# Minibinder mutations against a DUF669 domain-containing protein

The target is a DUF669 domain-containing protein from Atopobiaceae.

Target sequence: MQEVFSWDSKVDTTIDKPEYTPLAAGVYNFTVSKFERKRFNGSPKMKACPMAELQLTCTDATQEGTVFVRLYLCKQQVWKITHLFRSCALIPETGDQNADFPWDKIVGAHGMVKVKQREYNGKIYNDVDEFLSVQEQAHINVEKIKAQVHDAHPEYDDIEF

Starting binder sequence: NEEEEEMEELRQTLQTIREIQTILRELRRMRRRGVDGADARRLMRRLRRLLRRLERRIARRAQ

Folding the sequences together gives this model.
């Protein structure tokens, strides 16, 4: 229910526009809506390196949300960047020891992503759990179709799937 | 070449997946509005054709 107040109410003017509502953990369609090339300045655990900062617009049947992702251009994280580009069908699934990442094509690219929740200091954040390959996306969509057809229209259980 | 053929297959599969998601959203929207009938059945048949396409791809890659 919406909390209301009157013309004479004292109000909290420090309340600002909600930033983002965390998504439930699960699998979502995503589109890369923003990409910035940045630099990570280093820490005791990780050398300085280039960093990609992405915004993903994530949707499923009922929800939409924004998930922020930082990808570090270092050997330890090349696998995660590879999975992003494979999820968007921007690079082959066949491995290549000497491949290029087409960063110029990433904005507007789309795929599927598993999103998780992490609690830190009383706040809930979304993290990318994994970017799903095209094959994994195909499997998920086959299962979703069969489940949705069965639930909504059991008379179609005999359609040739 | 082989890489170009692989990339085209991946893009076609991803396009099929996007079309499926669009149809599923439309079917859910029609259900929430209480609209069911010939239009919903037509979308279900289209969805069945797309599902068969995905299943053939899954079978090919499993070999």

Every structure and every effect on binding described here is computed, not measured.

## Around the target's Ala89–Thr94 loop, His110 and Gln135

The first mutant changes the binder's Met7 to Leu, Arg31 to Asn, Asp36 to His and Ile58 to His. In binder helix 1, Met7 rests on target Leu90, Ile91 and Pro92, and Arg31 grazes Ala152. Asp36, in the connecting loop, has no steady partner, while Ile58 in helix 2 meets target Ala138, His139 and Val142. The set is predicted to be harmless but no better, so the starting design stays. Leu7 keeps Ile91 and Pro92, Asn31 and His36 only brush the target, and His58 loses its hold, suggesting that the packing at 58 is dispensable.

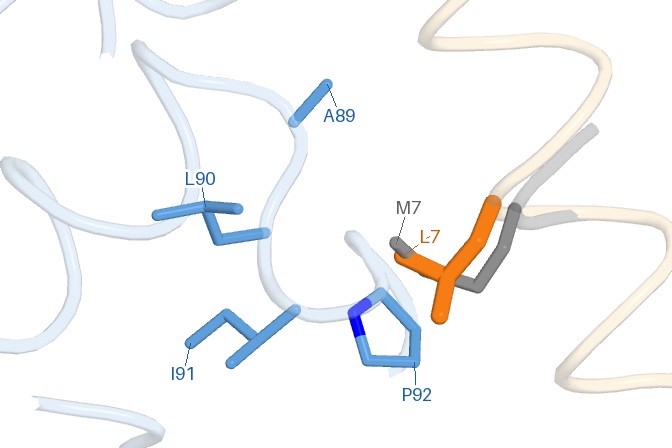
Binder Met7 to Leu beside target Ala89, Leu90, Ile91 and Pro92, with the old side chain gray, the new one orange and target residues blue. Dashes in these pictures mark polar contacts in a single prediction; the discussion ignores those that don't recur across predictions.

Binder Met7 to Ile, alone, puts a branched side chain where methionine lies against target Leu90, Ile91 and Pro92. The calculation has no preference, and Met7 is retained. Isoleucine reaches only Ile91 and Pro92, so this patch appears to accept several hydrophobic shapes.

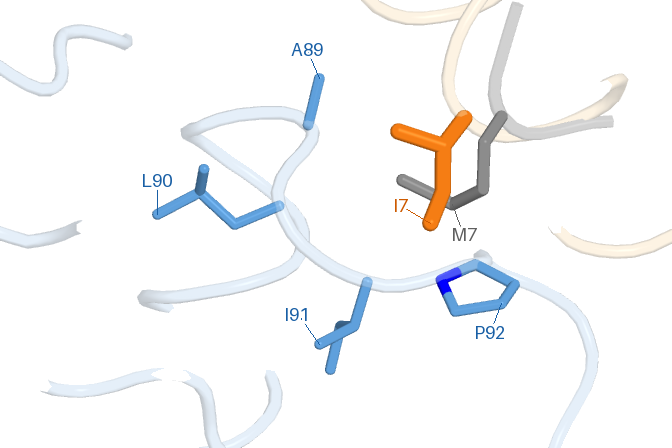
Binder Met7 to Ile beside target Leu90, Ile91 and Pro92.

The next mutant combines binder Glu3 to Tyr, Leu14 to Phe, Arg52 to Glu and Leu54 to Glu. On the target, Glu3 touches Pro92, Leu14 touches Cys88 and His110, Arg52 touches Phe161, and Leu54 touches Ala138 and Val142. The combination is strongly disfavored by the calculation and is dropped. The binder cannot be placed reliably, so there are no new contacts to interpret. A charge in the nonpolar site at 54 or crowding at 14 could be responsible, but neither is isolated.

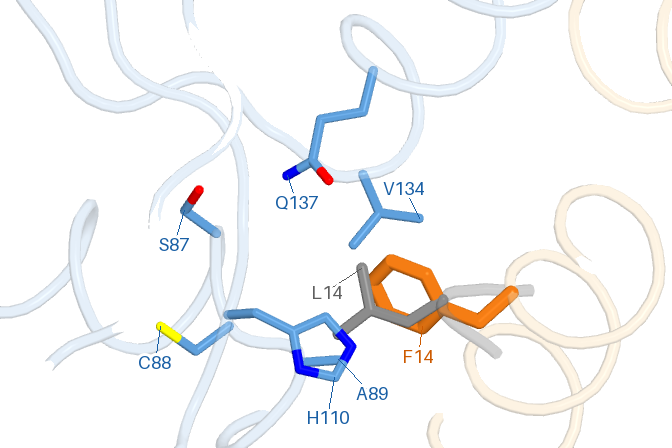
Binder Leu14 to Phe among target Cys88, His110, Val134 and Gln137.

Arg18 to Lys alters a helix 1 residue that lies against target His110 and hydrogen-bonds to it. Predicted binding is about the same, and the mutation is not adopted. The shorter lysine only skims His110, which suggests that the arginine's hydrogen bond contributes little here.

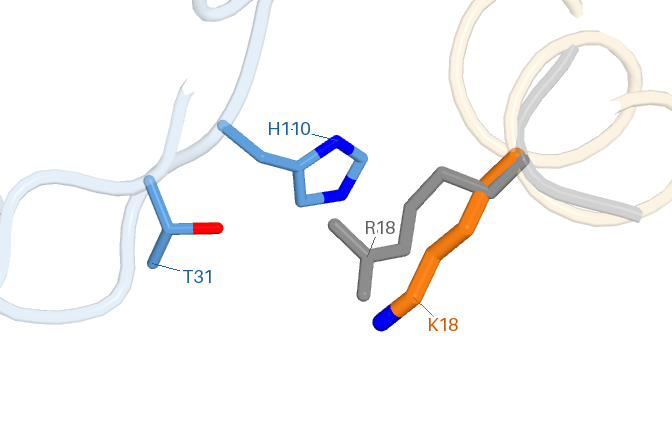
Binder Arg18 to Lys near target Thr31 and His110.

In helix 2, Arg57 to Met replaces a hydrogen-bond donor to target Gln135. It is predicted to be harmless, with no gain, and Arg57 stays. Methionine finds no lasting partner, so the bond to Gln135 is probably expendable, as polar contacts that compete with water often are.

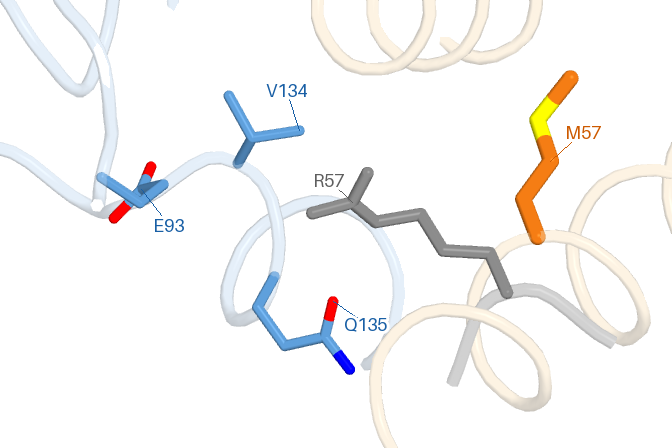
Binder Arg57 to Met near target Glu93, Val134 and Gln135.

Binder Arg11 to Gln changes a helix 1 residue that makes only glancing contact with target Ala89. The calculation rates it level with the starting design, which remains the best design so far. Gln11 hydrogen-bonds to the Ala89 backbone, but the bond may merely repay the cost of taking both groups out of water.

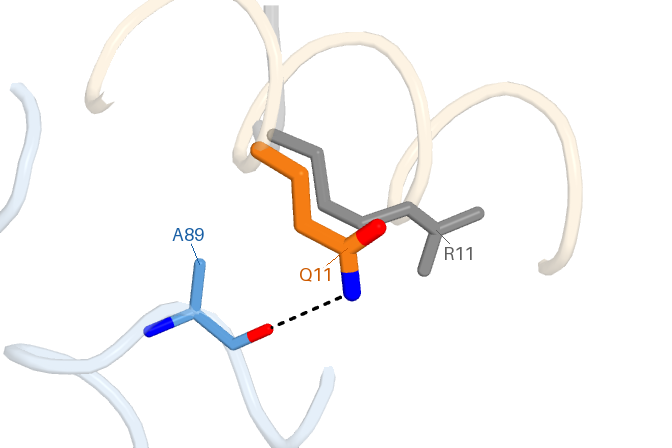
Binder Arg11 to Gln beside target Ala89.

## The target's C-terminal helix and tail

Met44 to Leu changes a helix 2 residue that sits against target Val149 and Tyr156. This mutation is predicted to improve binding, and the mutant becomes the best design so far. Leu44 keeps both partners and adds target His153 and Phe161, while the backbone of binder Gly37 gains a hydrogen bond to Tyr156. The branched, less flexible leucine probably fits better among the rings of the target's tail.

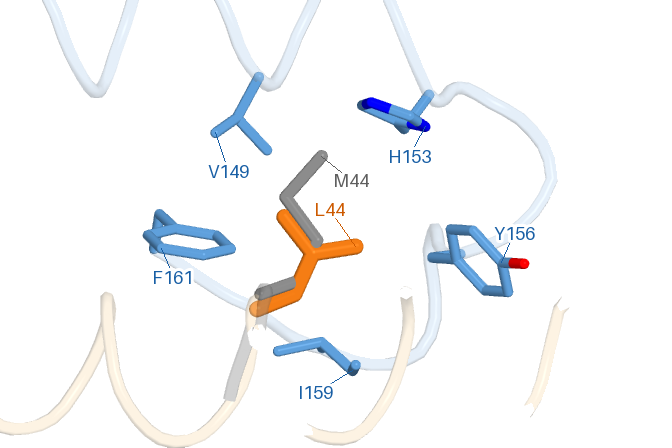
Binder Met44 to Leu among target Val149, His153, Tyr156 and Phe161.

On that background come binder Met7 to Leu, Leu14 to Gln, Leu24 to Met and Leu51 to Val. Met7 covers target Leu90 through Pro92, and Leu14 contacts Cys88, Ala89, His110 and Val134. Leu24 lies on target Lys144 and Gln148, and Leu51 on Val142, Ile145 and Phe161. The mutant is favored by the calculation, and all four mutations join Leu44 in the best design so far.

Gln14 still leans on target His110 and Val134, and now hydrogen-bonds to Gln137 and to the backbones of Ser87 and His110. Met24 moves onto the nonpolar Ile145 and Val149, while Leu7 and Val51 keep their predecessors' partners. Elsewhere, the backbone of binder Leu27 bonds to target His153, and Leu44 gives up Val149 and His153. Satisfying polar groups at 14 and covering hydrophobic ones at 24 are plausible benefits, though no single mutation can be credited.

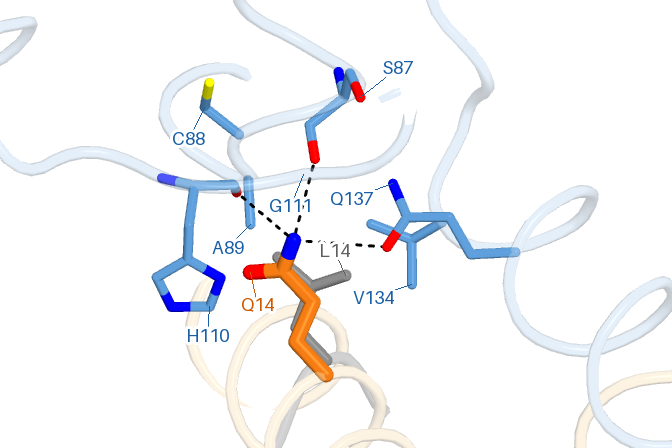
Binder Leu14 to Gln among target Ser87, His110, Val134 and Gln137.

## The two ends of binder helix 1

Binder Glu6 to Asn shortens and neutralizes a residue that touches target Pro92 and hydrogen-bonds to the Glu93 and Thr94 backbones and the Thr94 side chain. No real change in binding is predicted, and Glu6 is kept. Asn6 bonds to both the backbone and side chain of Glu93, so one polar arrangement seems able to replace the other.

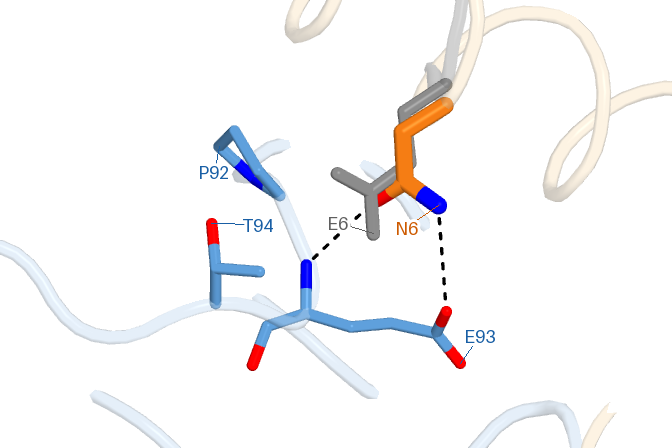
Binder Glu6 to Asn beside target Pro92, Glu93 and Thr94.

Binder Arg11 to Gln is now tried on the updated design, where the arginine still just brushes target Ala89. The mutation is predicted to be harmless but is not carried forward. The bond to the Ala89 backbone forms again, while binder Leu27 and Arg31 lose some contacts at the far end of the helix. On both backgrounds, the added bond brings no net gain.

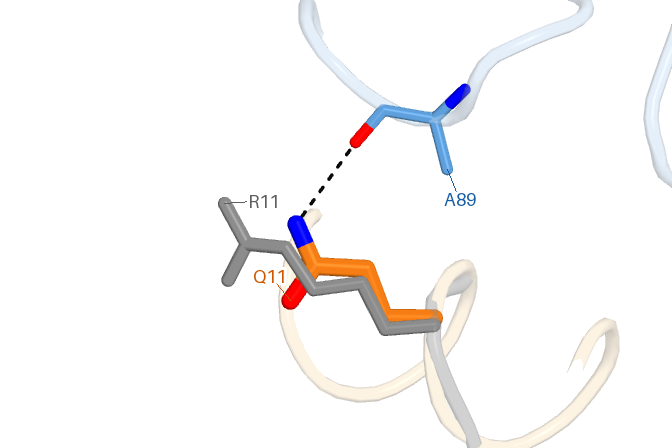
Binder Arg11 to Gln, shown with target Ala89.

Another mutant makes binder Glu6 to Thr, Leu10 to Arg, Leu27 to Asn and Arg31 to Glu. Glu6 holds the target's Pro92–Thr94 stretch, and Leu10 rests on Glu93 and Val134. Leu27 lies against target His153 and bonds to it through its own backbone, while Arg31 touches Pro154 and bonds to the Asp151 and Ala152 backbones. Together they are predicted to impair binding severely, and none is kept. No dependable model of the complex emerges. Glutamate cannot donate arginine's hydrogen bonds, and two leucines become polar, so both ends of the helix may loosen at once.

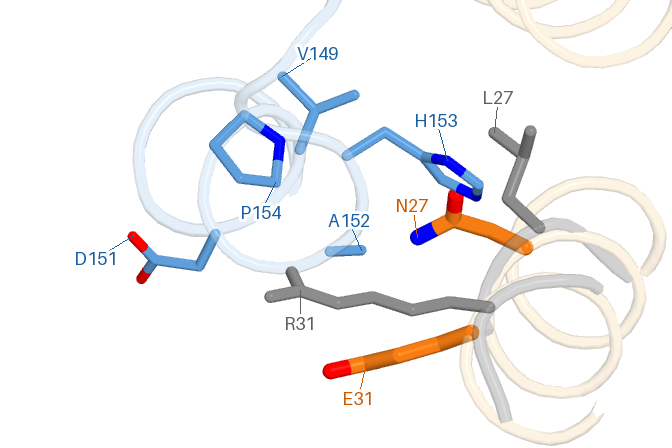
Binder Arg31 to Glu and Leu27 to Asn, laid onto the earlier design's pose, near target Asp151, Ala152, His153 and Pro154.

## Binder helix 2 and the middle of helix 1

Binder Ile58 to Ala trims a residue that contacts target Ala138 and His139 and bonds through its backbone to Gln135. The calculation is indifferent, and Ile58 stays. Ala58 has no stable contact with the target. As with the earlier histidine, this suggests that position 58 carries little of the interface.

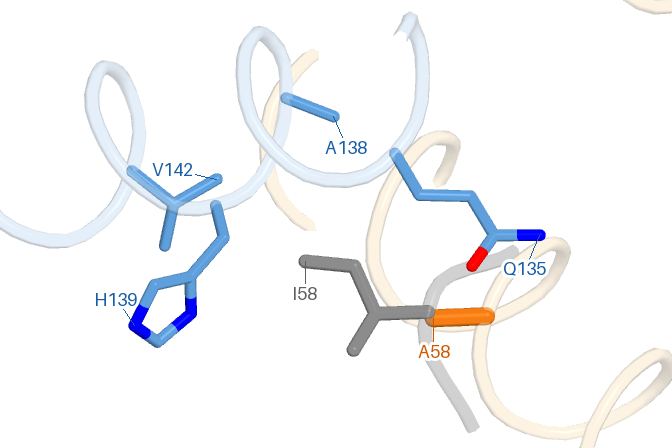
Binder Ile58 to Ala near target Gln135, Ala138, His139 and Val142.

Binder Glu3 to Tyr, Arg18 to Leu, Arg41 to Met and Glu55 to Trp are made together. Glu3 touches target Pro92, and Arg18 bonds to His110. Arg41 lies along target Tyr156 and Ile159 and forms a salt bridge with Asp158, while Glu55 touches Val142 and pairs with Lys146. This set is predicted to be harmful and is discarded. Tyr3, Leu18, Met41 and Trp55 still touch Pro92, His110, Tyr156 and Val142, respectively, but both salt bridges and the bond from position 18 are gone. Lost charge pairing is a likely cause, although the four effects cannot be separated.

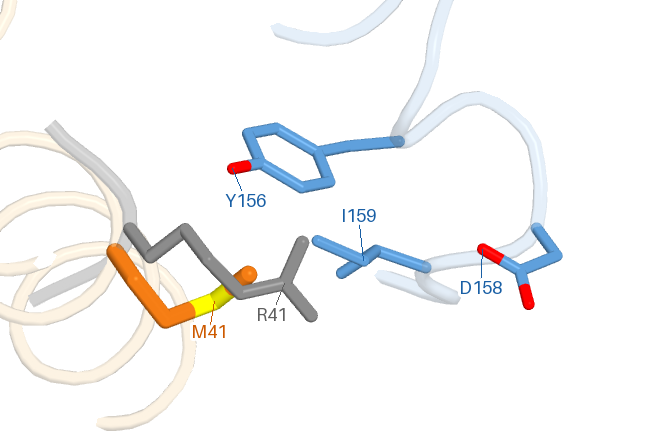
Binder Arg41 to Met beside target Tyr156, Asp158 and Ile159.

The following mutant carries binder Arg18 to Asp, Ile20 to Leu, Met24 to Thr and Leu54 to Tyr. Beforehand, Arg18 bonds to target His110, Ile20 touches Ile145, Met24 covers Ile145 and Val149, and Leu54 sits on Ala138 and Val142. The calculation disfavors it heavily, leaving the best design so far unchanged. Asp18, Leu20 and Tyr54 keep the same partners, but Thr24 hardly reaches the target, and binder Gln14 loses its contacts with Ser87, Val134 and Gln137. Reduced hydrophobic cover at 24 may matter, as may a bulky tyrosine or the reversed charge at 18 disturbing the fit around Gln14.

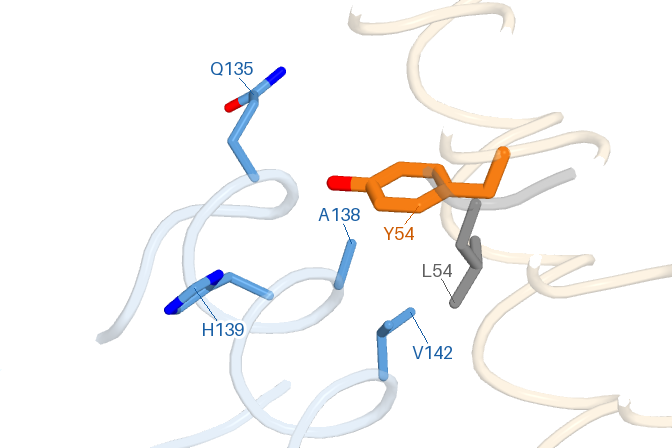
Binder Leu54 to Tyr against target Gln135, Ala138, His139 and Val142.

Next are binder Glu6 to Asn, Arg11 to Gln, Gln21 to Ala and Val51 to Leu. Glu6 bonds to target Glu93 and Thr94, Arg11 grazes Ala89, Gln21 bonds to Asn29 and Asn141, and Val51 contacts Val142, Ile145 and Phe161. The mutations are predicted to impair binding and are not retained. Asn6 and Gln11 form the bonds seen earlier, Ala21 loses both asparagines, and Leu51 adds target Lys146. Since the first two mutations are each neutral alone, suspicion falls on the missing Gln21 bonds, the larger residue at 51, or both.

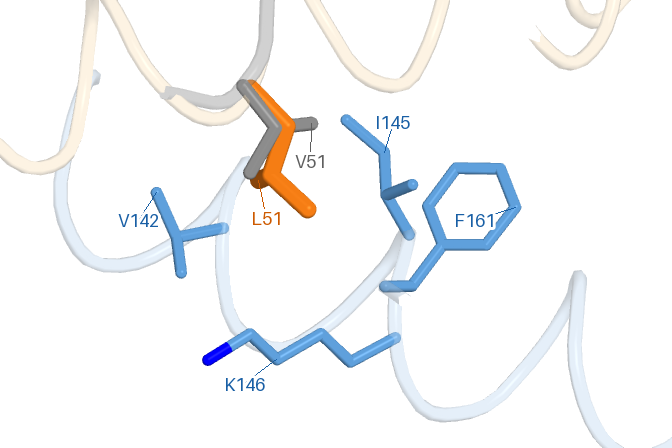
Binder Val51 to Leu among target Val142, Ile145, Lys146 and Phe161.

Binder Arg52 to Gln removes a charge that only skirts target Glu160. It is predicted to be harmless, without benefit, so Arg52 remains. Gln52 makes no consistent contact, as would be expected of a position at the edge of the interface.

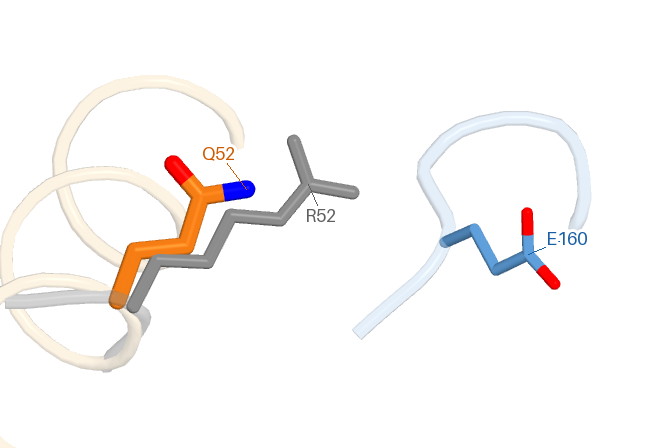
Binder Arg52 to Gln near target Glu160.

Binder Leu7 to Met, Met24 to Leu, Leu44 to Met and Val51 to Leu restore four starting residues, leaving Gln14 as the sole change. Leu7 rests on target Leu90 through Pro92, and Met24 on Ile145 and Val149. Leu44 meets target Tyr156, Ile159 and Phe161, and Val51 meets Val142, Ile145 and Phe161. The reversal is predicted to be very harmful and is rejected. Met7 keeps the same partners, Leu24 shifts to Gln148, Met44 trades Ile159 for Val149, and Leu51 adds Lys146. Binder Gln14 also loses Val134 and Gln137. Glutamine at 14 therefore seems insufficient by itself, and its fit may depend on how the hydrophobic residues seat the helices.

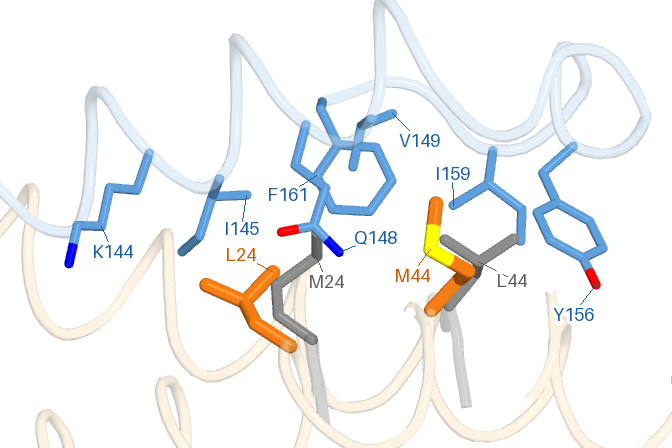
Binder Leu44 to Met and Met24 to Leu near target Ile145, Gln148, Val149, Tyr156, Ile159 and Phe161.

## The whole interface

The best design overall carries Met7 to Leu, Leu14 to Gln, Leu24 to Met, Met44 to Leu and Leu51 to Val. It is predicted to bind better than the starting design, and its interface is modelled with confidence.

Final binder sequence: NEEEEELEELRQTQQTIREIQTIMRELRRMRRRGVDGADARRLLRRLRRLVRRLERRIARRAQ

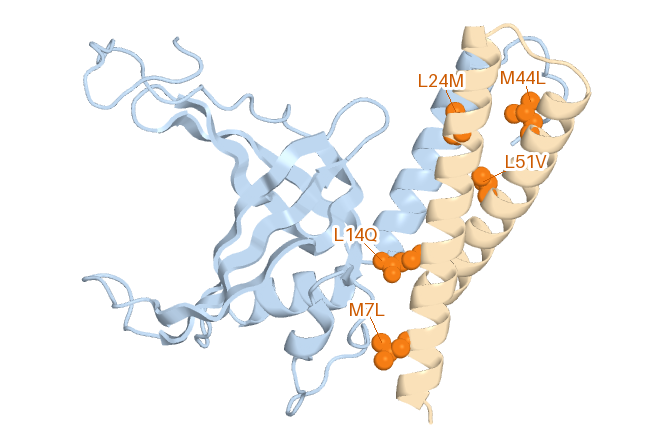
The whole final complex, with the target pale blue, the binder pale orange and side chains that differ from the start as orange spheres.

The predictions favor well-fitted aliphatic side chains along the target's C-terminal helix and tail. Binder Leu44, facing Tyr156 and Phe161, is the only gain traced to a single mutation. Met24 over target Ile145 and Val149, Val51 beside Val142 and Phe161, and a hydrogen-bonding Gln14 between Ser87, His110 and Gln137 are favored as part of a group. Position 7 accepts Met, Leu or Ile.

On the less direct evidence of combined mutations, the predictions also favor keeping binder leucines at 10, 27 and 54, an amide at 21 for target Asn29 and Asn141, and a hydrogen-bond donor at 31. The same holds for the salt bridges from binder Arg41 to target Asp158 and from binder Glu55 to target Lys146. Binder positions 6, 11, 18, 52, 57 and 58 each tolerate the single mutation tried, without gain. The combinations to avoid, according to the calculation, are those that put charges or bulky rings into aliphatic sites, shorten residue 24, or strip away the Gln21 bonds or the salt bridges.